# Fitting a helical minibinder to a HigA antitoxin

The target is a HigA-family addiction module antidote protein from a Rhodospirillales bacterium.

Target sequence: MSRKSRRPTPPGIMLRDMYLKPRRITVTAFAAAVGCSRKHMSDIINDRARLDAVLAARIARVLGTSTVLWLNLQAGLDAFDGEQAIKRWKPSVTFGADGKKALVK

The site is a hydrophobic patch formed by the target's M14, M18, Y19, L69, W70 and L73. P22, R23 and the G64–S66 loop border it, as does the positively charged N-terminal tail. The binder has 67 residues in two helices joined by a loop.

Starting binder: SKREREIERLKKLLERLNKKIPDVFREMAEIEMNSDDEAAYKRKRAIFHKLQDAYSKADKKLQKLLQ

Computed backbone of the complex, before any changes:
């Protein structure tokens, strides 16, 4: 079975494991560097909070990466979680051309 | 001097790693986003970890020489 169905690695986990840990950067120091609270950074790196665009841009400047890279990782996670959340949901209607709706059987 | 040559060597190494590390990270992220190829992801991650280890060792050496 393809691994495409597994939950993607969250951007905060990527940040923690690929940058903070190997460079021995503390959560406190990194939070200060990007201009957020230590608690908010802890929430990000433990996947308790989403990574927003402003913080992603600051992280990118501090680390020398692109803003879009971090946002794409978050978007991939959101897409996976959203599809999992509605896997048993079925629409009662769909829309075809010209705004016409169709009942789903 | 030998110390000054070592400082310059380490600065150049860190500069090259700072350019390469984000590129390898981007490649890792692209595999994670665009494929289910776990083996390719793990291989790129291992390369990334080796580069970060090299960065950390070089940076530590440089800081000691600059003390």
């Amino acid at each position: 079975m393809s691994r495409k169905s597994r939950r993607p690695t969250p951007p905060g986990i990527m940040l923690r494991d690929m940058y903070l840990k190997p460079r021995r950067i503390t959560v406190t120091a990194f939070a200060a560097a990007v201009g957020c609270s230590r608690k908010h950074m802890s929430d990000i790196i433990n996947d308790r909070a989403r990574l927003d665009a402003v913080l992603a841009a600051r992280i990118a400047r501090v680390l020398g990466t692109s803003t879009v890279l971090w946002l794409n990782l978050q978007a991939g996670l959101d897409a996976f979680d959203g599809e999992q959340a509605i896997k048993r949901w079925k629409p009662s209607v769909t829309f075809g051309a010209d705004g016409k709706k169709a009942l789903v059987k | 001097s030998k110390r000054e040559r070592e400082i310059e060597r380490l600065k150049k190494l860190l500069e090259r790693l700072n350019k390469k590390i984000p590129d390898v990270f981007r490649e890792m992220a692209e595999i994670e986003m665009n494929s289910d190829d776990e083996a390719a992801y793990k291989r790129k991650r291992a390369i990334f970890h080796k580069l970060q280890d090299a960065y950390s060792k070089a940076d530590k050496k440089l800081q000691k020489l600059l003390q």

All structures and effects on binding described here are computed, not measured. Each trial modifies the incumbent, the best design so far. Substitutions are always in the binder, and the residues they contact belong to the target.

## Trial 1

Q: Binder N34, in the loop, has no steady contact. On helix 2, E38 packs against R3 and forms a salt bridge with R6, while S56 hydrogen-bonds to the backbone of target P22. What do N34D, E38Q and S56A do?

A: The calculation strongly disfavors them, and the complex cannot be modelled with confidence. Losing the salt bridge may matter, but the three effects cannot be separated.

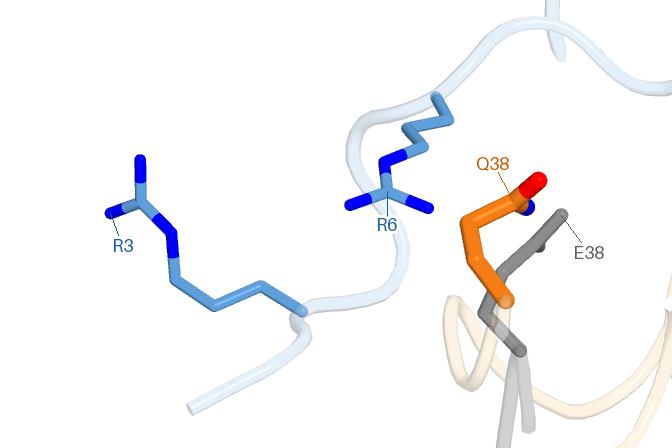
E38Q beside target R3 and R6, with the old side chain gray, the new one orange and target residues blue. In every panel, a dashed line is a polar contact in that particular model; some don't hold up in repeat predictions, and the text doesn't count them.

## Trial 2

Q: Binder A29, on helix 1, rests against L69 and L73. What happens with A29I, N34Y and S56V, which also changes the unengaged N34 and the hydrogen-bonding S56?

A: The calculation favors the set, and it becomes the incumbent. I29 keeps both leucine contacts, Y34 grazes M1, and V56 trades the hydrogen bond for packing against R23. More nonpolar surface probably helps, though no one substitution can take the credit.

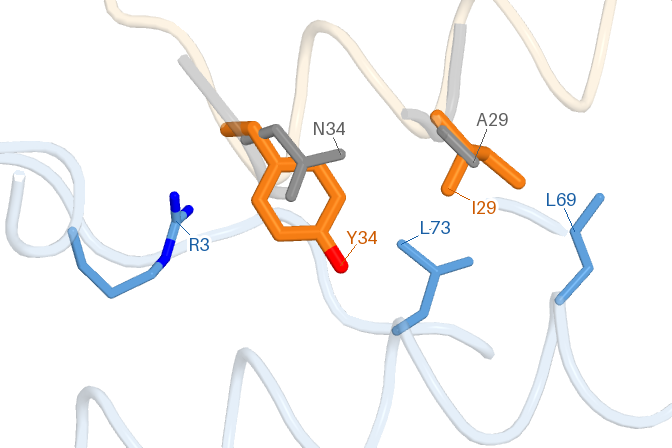
A29I and N34Y with target R3, L69 and L73.

## Trial 3

Q: The binder's P22, on helix 1, only brushes Y19, G64 and T65, and its H49, on helix 2, packs against M18. How do P22E and H49M fare?

A: The pair is favored and carried forward. E22 packs against T65 and L69 and hydrogen-bonds to both the side chain and backbone of S66. M49 touches M18 and target P22, while binder N18 gains hydrogen bonds to R23 and the L63 backbone. Glutamate offers acceptors that proline's ring lacks and methionine suits a nonpolar neighborhood, so either may contribute.

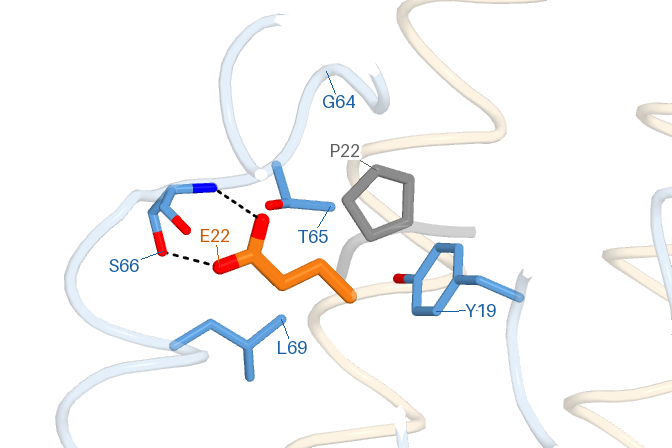
P22E near target Y19, G64, T65, S66 and L69.

## Trial 4

Q: Binder Q52, on helix 2, hydrogen-bonds to R23 and the M18 backbone and packs against target P22 and R23. What is the effect of Q52L?

A: It is strongly disfavored, with no reliable binding pose. Leucine is similar in size but cannot make either side-chain hydrogen bond, which suggests that the amide anchors this helix.

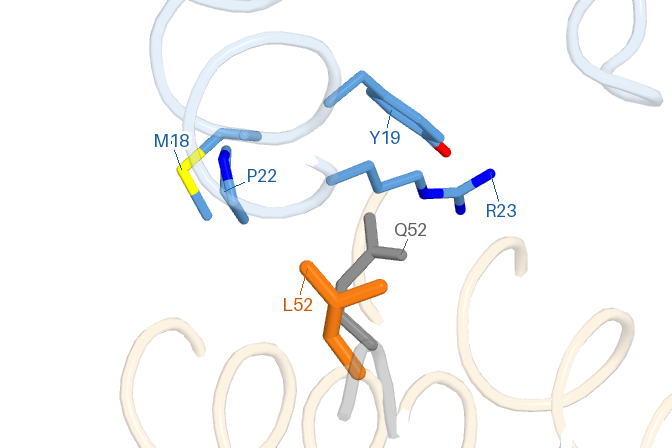
Q52L with target M18, Y19, P22 and R23.

## Trial 5

Q: Binder N18, on helix 1, hydrogen-bonds to R23 and the L63 backbone, and F48, on helix 2, packs against M18. What follows from N18D and F48L?

A: The calculation disfavors them. L48 still reaches M18, but D18 loses both hydrogen bonds and only skims R23. Aspartate cannot donate to a backbone carbonyl as asparagine can, which may outweigh its attraction to arginine. The smaller L48 could also be responsible.

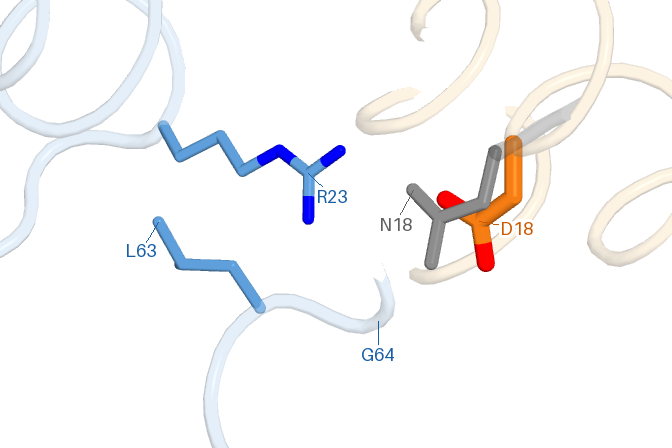
N18D near target R23, L63 and G64.

## Trial 6

Q: Binder E22 engages T65, S66 and L69, I29 packs against L73, and D36, in the loop, grazes K4. How does the design respond to E22H, I29W and D36R?

A: This combination is heavily disfavored. H22 preserves the glutamate's contacts, W29 adds N72, and R36 meets R3 and K4, so the contacts give no clear explanation. Placing an arginine against the positive tail is one possible cost.

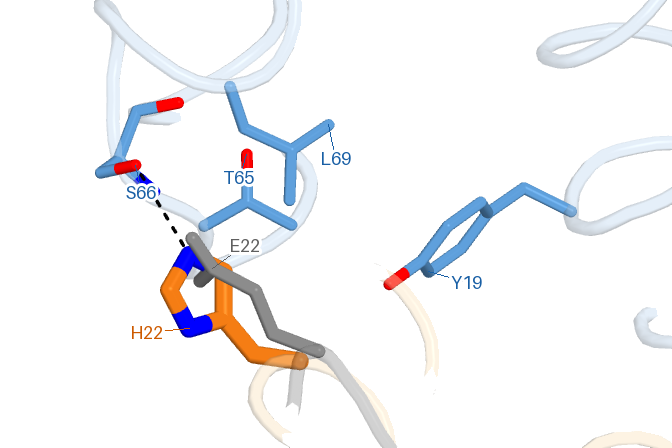
E22H with target Y19, T65, S66 and L69.

## Trial 7

Q: Binder E32, on helix 1, hydrogen-bonds to T9 and, through its own backbone, to K4. What comes of E32I together with E22D, at the S66 contact?

A: The pair is disfavored. I32 gives up the T9 bond but packs against P8, T9, M14 and L73. D22 keeps its S66 bonds and loses L69. Shorter reach at 22 or lost polarity at 32 may offset the added packing.

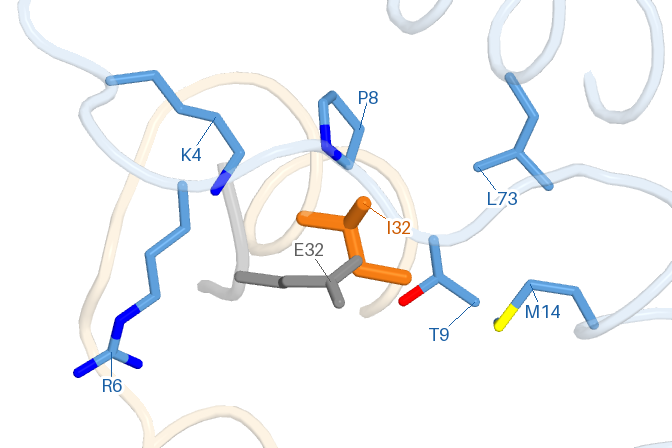
E32I among target K4, R6, P8, T9, M14 and L73.

## Trial 8

Q: Binder A46, on helix 2, makes no lasting contact with the target. What does A46K do?

A: The calculation is essentially indifferent, and the incumbent stays. K46 finds no partner either, consistent with a position outside the interface.

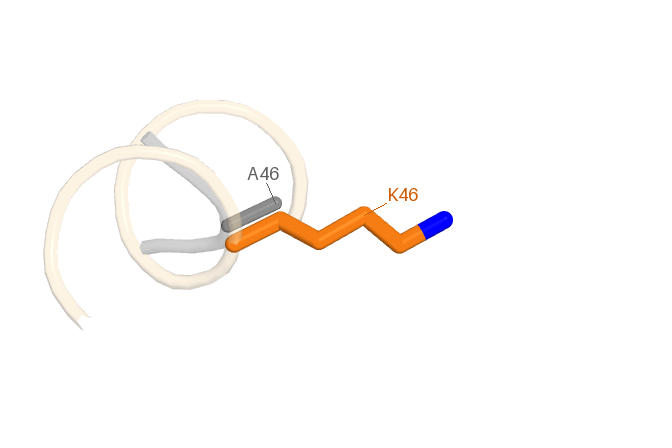
A46K, with no target residue close enough to draw.

## Trial 9

Q: Binder N18 bonds to R23 and L63, E32 bonds to T9 and K4, and M49 packs against M18 and target P22. How do N18Q, E32N and M49S compare?

A: They are strongly disfavored. Q18 keeps its bonds and adds one to the G64 backbone, and N32 bonds to the T9 backbone, but S49 loses the target altogether. Removing methionine's nonpolar cover is a plausible cause, though it is not tested alone.

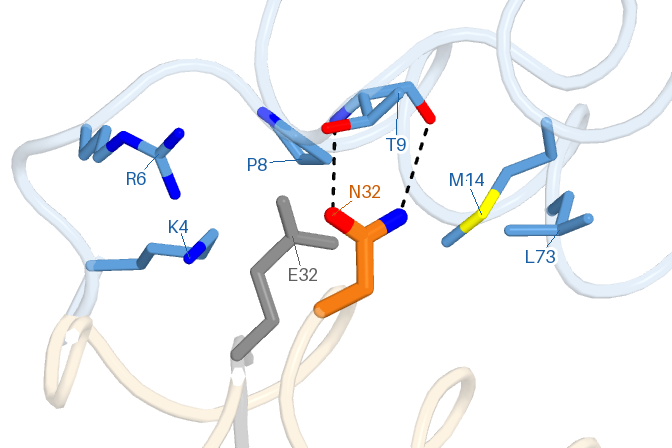
E32N with target K4, R6, P8, T9, M14 and L73.

## Trial 10

Q: Binder F25, on helix 1, touches M14, M18, Y19, L69, W70 and L73. Y55, on helix 2, packs against R23, and E32 bonds to T9. What results from F25L, E32N and Y55M?

A: The calculation disfavors these by a wide margin. L25 retains only Y19, M55 hardly reaches R23, and N32 again bonds to the T9 backbone. Leucine is probably too small to fill the patch, although the other substitutions may add to the loss.

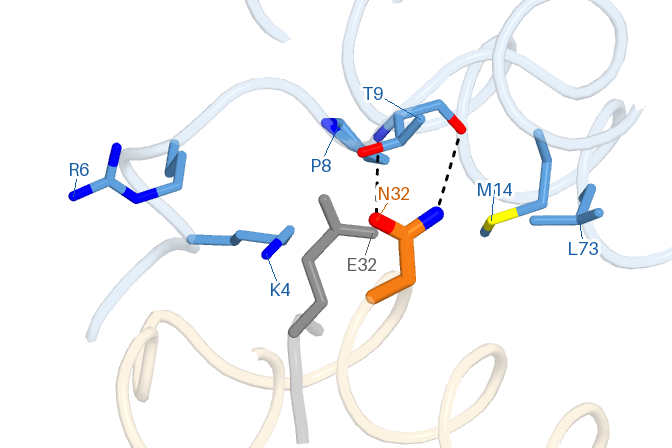
E32N near target K4, R6, P8, T9, M14 and L73.

## Trial 11

Q: Binder F25 spans the hydrophobic patch, its neighbor R26 hydrogen-bonds to S66, and M49 covers M18 and target P22. What about F25H, R26K and M49L?

A: The trio is strongly disfavored. H25 hydrogen-bonds to Y19 but packs only against Y19 and L69. K26 loses S66, and L49 loses M18. A smaller, polar ring likely suits the patch poorly, but all three positions give something up.

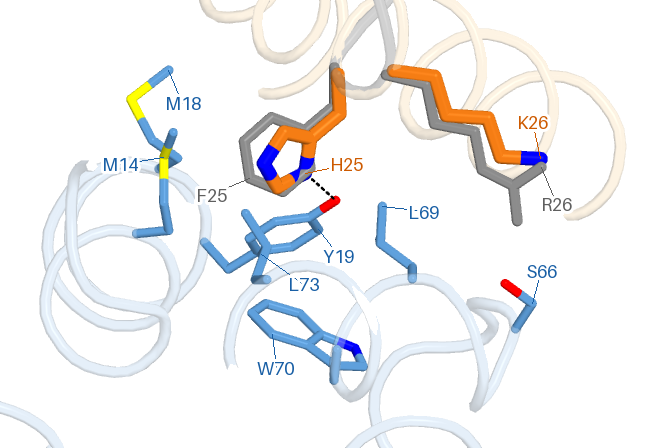
F25H and R26K with target M14, M18, Y19, S66, L69, W70 and L73.

## Trial 12

Q: Binder N18 and R26 make hydrogen bonds along the edge of the site, to R23, L63 and S66. What happens with N18W and R26W?

A: The calculation strongly disfavors the pair and settles on no convincing pose. Two bulky rings may crowd this edge while displacing its polar contacts.

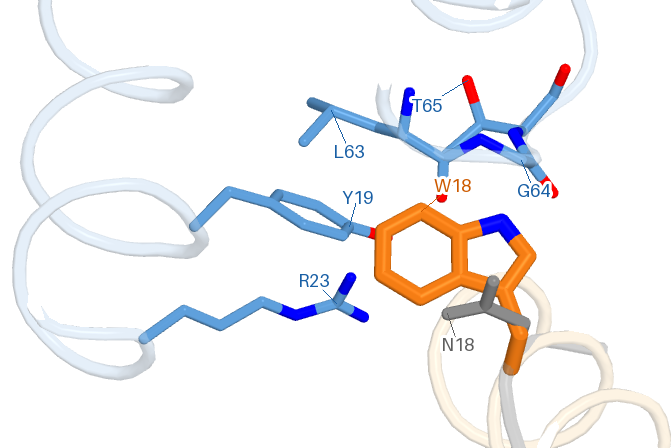
N18W, laid onto the incumbent's pose, near target Y19, R23, L63, G64 and T65.

## Trial 13

Q: Binder E22 and R26 both hydrogen-bond to S66, and Y34 now packs against S2. How do E22L, R26M and Y34W perform?

A: They are disfavored. L22 touches only T65, M26 brushes L69, and W34 has no steady contact. Neither nonpolar replacement bonds to S66, suggesting that this target loop prefers polar partners.

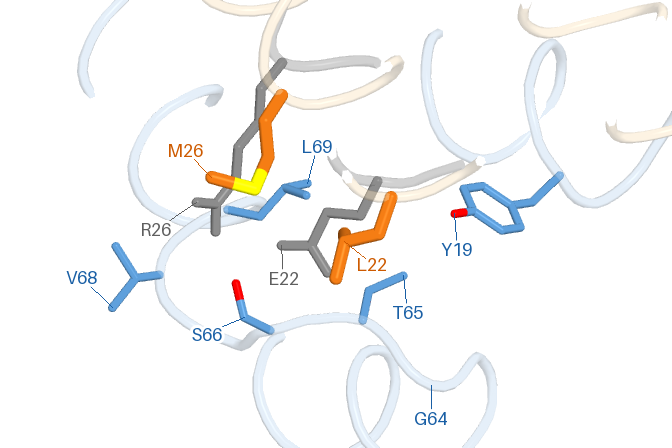
E22L and R26M beside target Y19, G64, T65, S66, V68 and L69.

## Trial 14

Q: Binder E32 bonds to T9 and K4, while D36 just grazes K4. What is the effect of swapping acids for amides with E32Q and D36N?

A: The calculation shows no real preference, so the incumbent remains. Q32 only skims T9 and M14, and N36 packs against R3. Unless the effects cancel, neither these charges nor E32's hydrogen bonds seem essential.

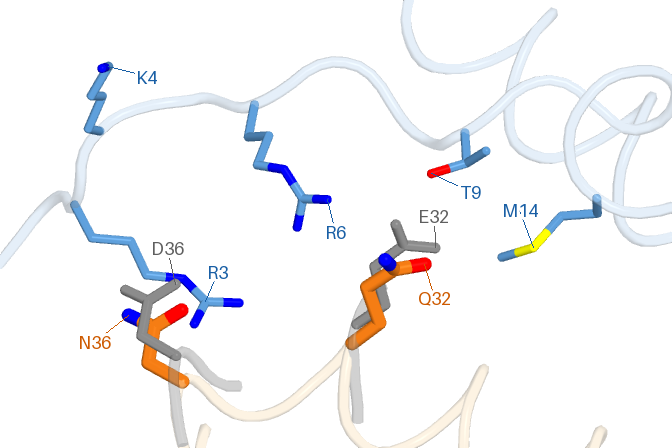
E32Q and D36N with target R3, K4, R6, T9 and M14.

## Trial 15

Q: What does D36E do to the binder loop's light contact with K4?

A: The substitution is about neutral in the calculation and is not kept. E36 has no steady partner, so this contact probably contributes little.

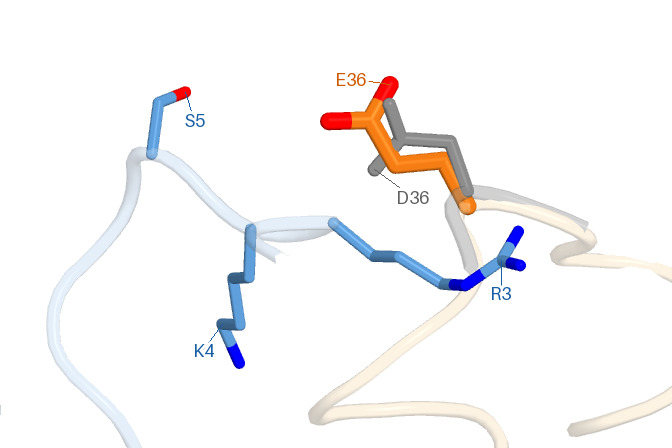
D36E near target R3, K4 and S5.

## Trial 16

Q: Binder Q52 bonds to both R23 and the M18 backbone. How does Q52D fare?

A: It is heavily disfavored. D52 forms a salt bridge with R23 but loses the M18 bond and its packing, and binder N18 loses both hydrogen bonds. The charge pair apparently cannot replace a longer side chain that both donates and accepts.

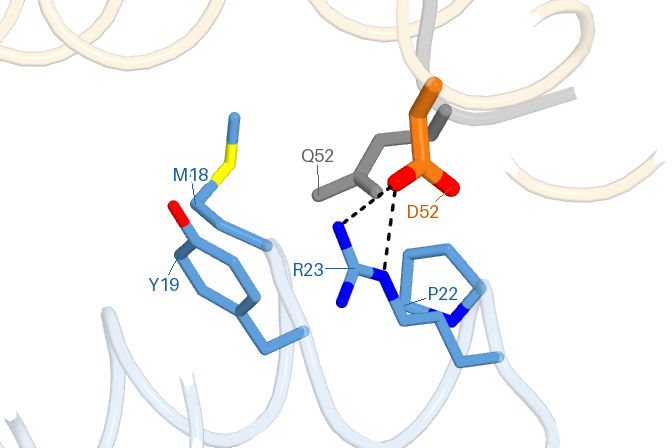
Q52D beside target M18, Y19, P22 and R23.

## Trial 17

Q: Binder F25 contacts the whole patch, including W70, and Y34 rests against S2. What follows from F25Y and Y34G?

A: The calculation disfavors the pair. Y25 keeps every partner except W70, and G34 makes no steady contact. The hydroxyl may fit the nonpolar patch poorly, or glycine may loosen the binder's loop.

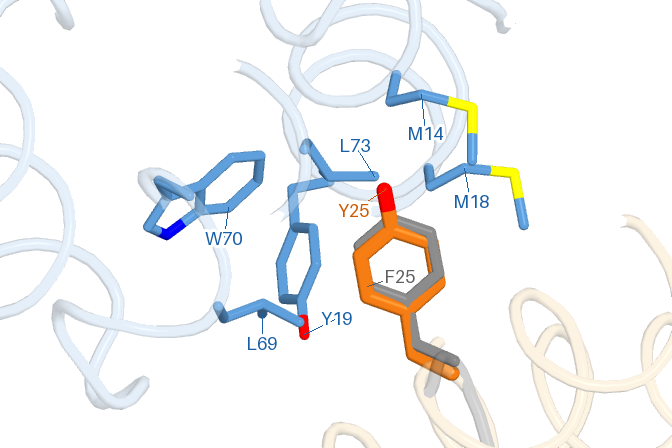
F25Y against target M14, M18, Y19, L69, W70 and L73.

## Trial 18

Q: Binder D36 grazes K4, and Q52 links M18, target P22 and R23. What do D36N and Q52I do?

A: They are strongly disfavored, and the binder cannot be placed confidently. D36N was tolerated in trial 14, so the likelier cause is isoleucine, which lacks glutamine's hydrogen-bonding amide.

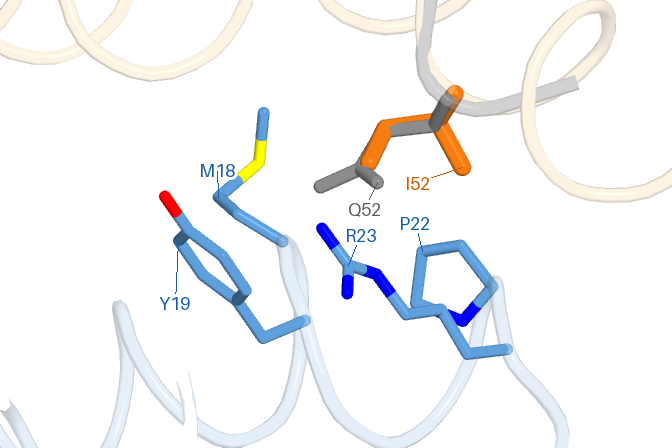
Q52I with target M18, Y19, P22 and R23.

## Trial 19

Q: Binder M33, at the end of helix 1, hydrogen-bonds to S2 through its own backbone. What comes of M33W?

A: The calculation favors it, making this the incumbent. W33 packs against P8, L73 and G76. Its broad ring probably extends the buried surface from the hydrophobic patch toward the tail, outweighing the loss of backbone bonds to S2 and K4.

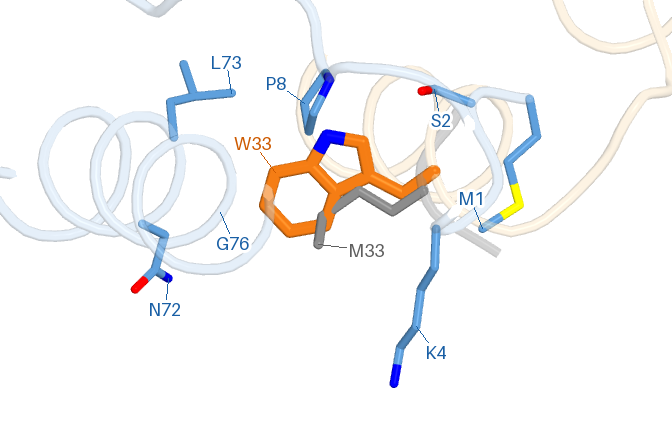
M33W among target M1, S2, K4, P8, N72, L73 and G76.

## What this target wants

The best design carries P22E, A29I, M33W, N34Y, H49M and S56V. The calculation strongly favors it over the start and models its interface confidently.

Final binder: SKREREIERLKKLLERLNKKIEDVFREMIEIEWYSDDEAAYKRKRAIFMKLQDAYVKADKKLQKLLQ

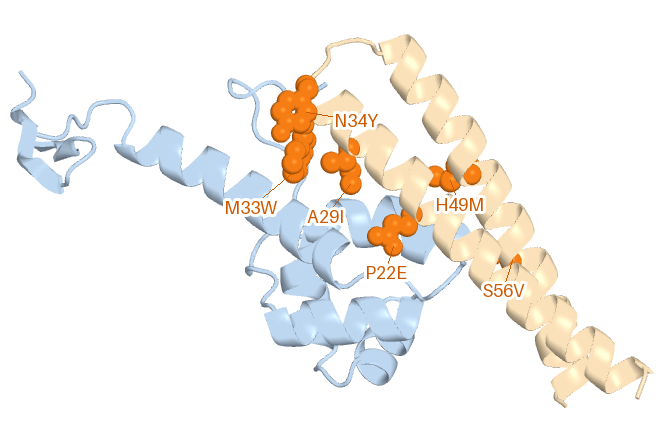
The final complex, with the target pale blue, the binder pale orange and side chains that differ from the start as orange spheres.

The predictions favor a nonpolar center: phenylalanine at binder position 25 over the hydrophobic patch, isoleucine at 29 and tryptophan at 33 against L73, and methionine at 49 over target M18 and P22. Around it they favor hydrogen-bonding side chains, with binder Q52 bridging the M18 backbone and R23, N18 meeting R23, and E22 and R26 meeting S66. Only Q52 and W33 among these are supported by single substitutions, so the other preferences are less certain.

Binder positions 36 and 46 tolerate some change, as does 32 with glutamine. The predictions argue against aliphatic or acidic replacements for Q52, smaller or more polar residues at 25, and bulky or nonpolar side chains in place of the hydrogen bonds at 18, 22 and 26.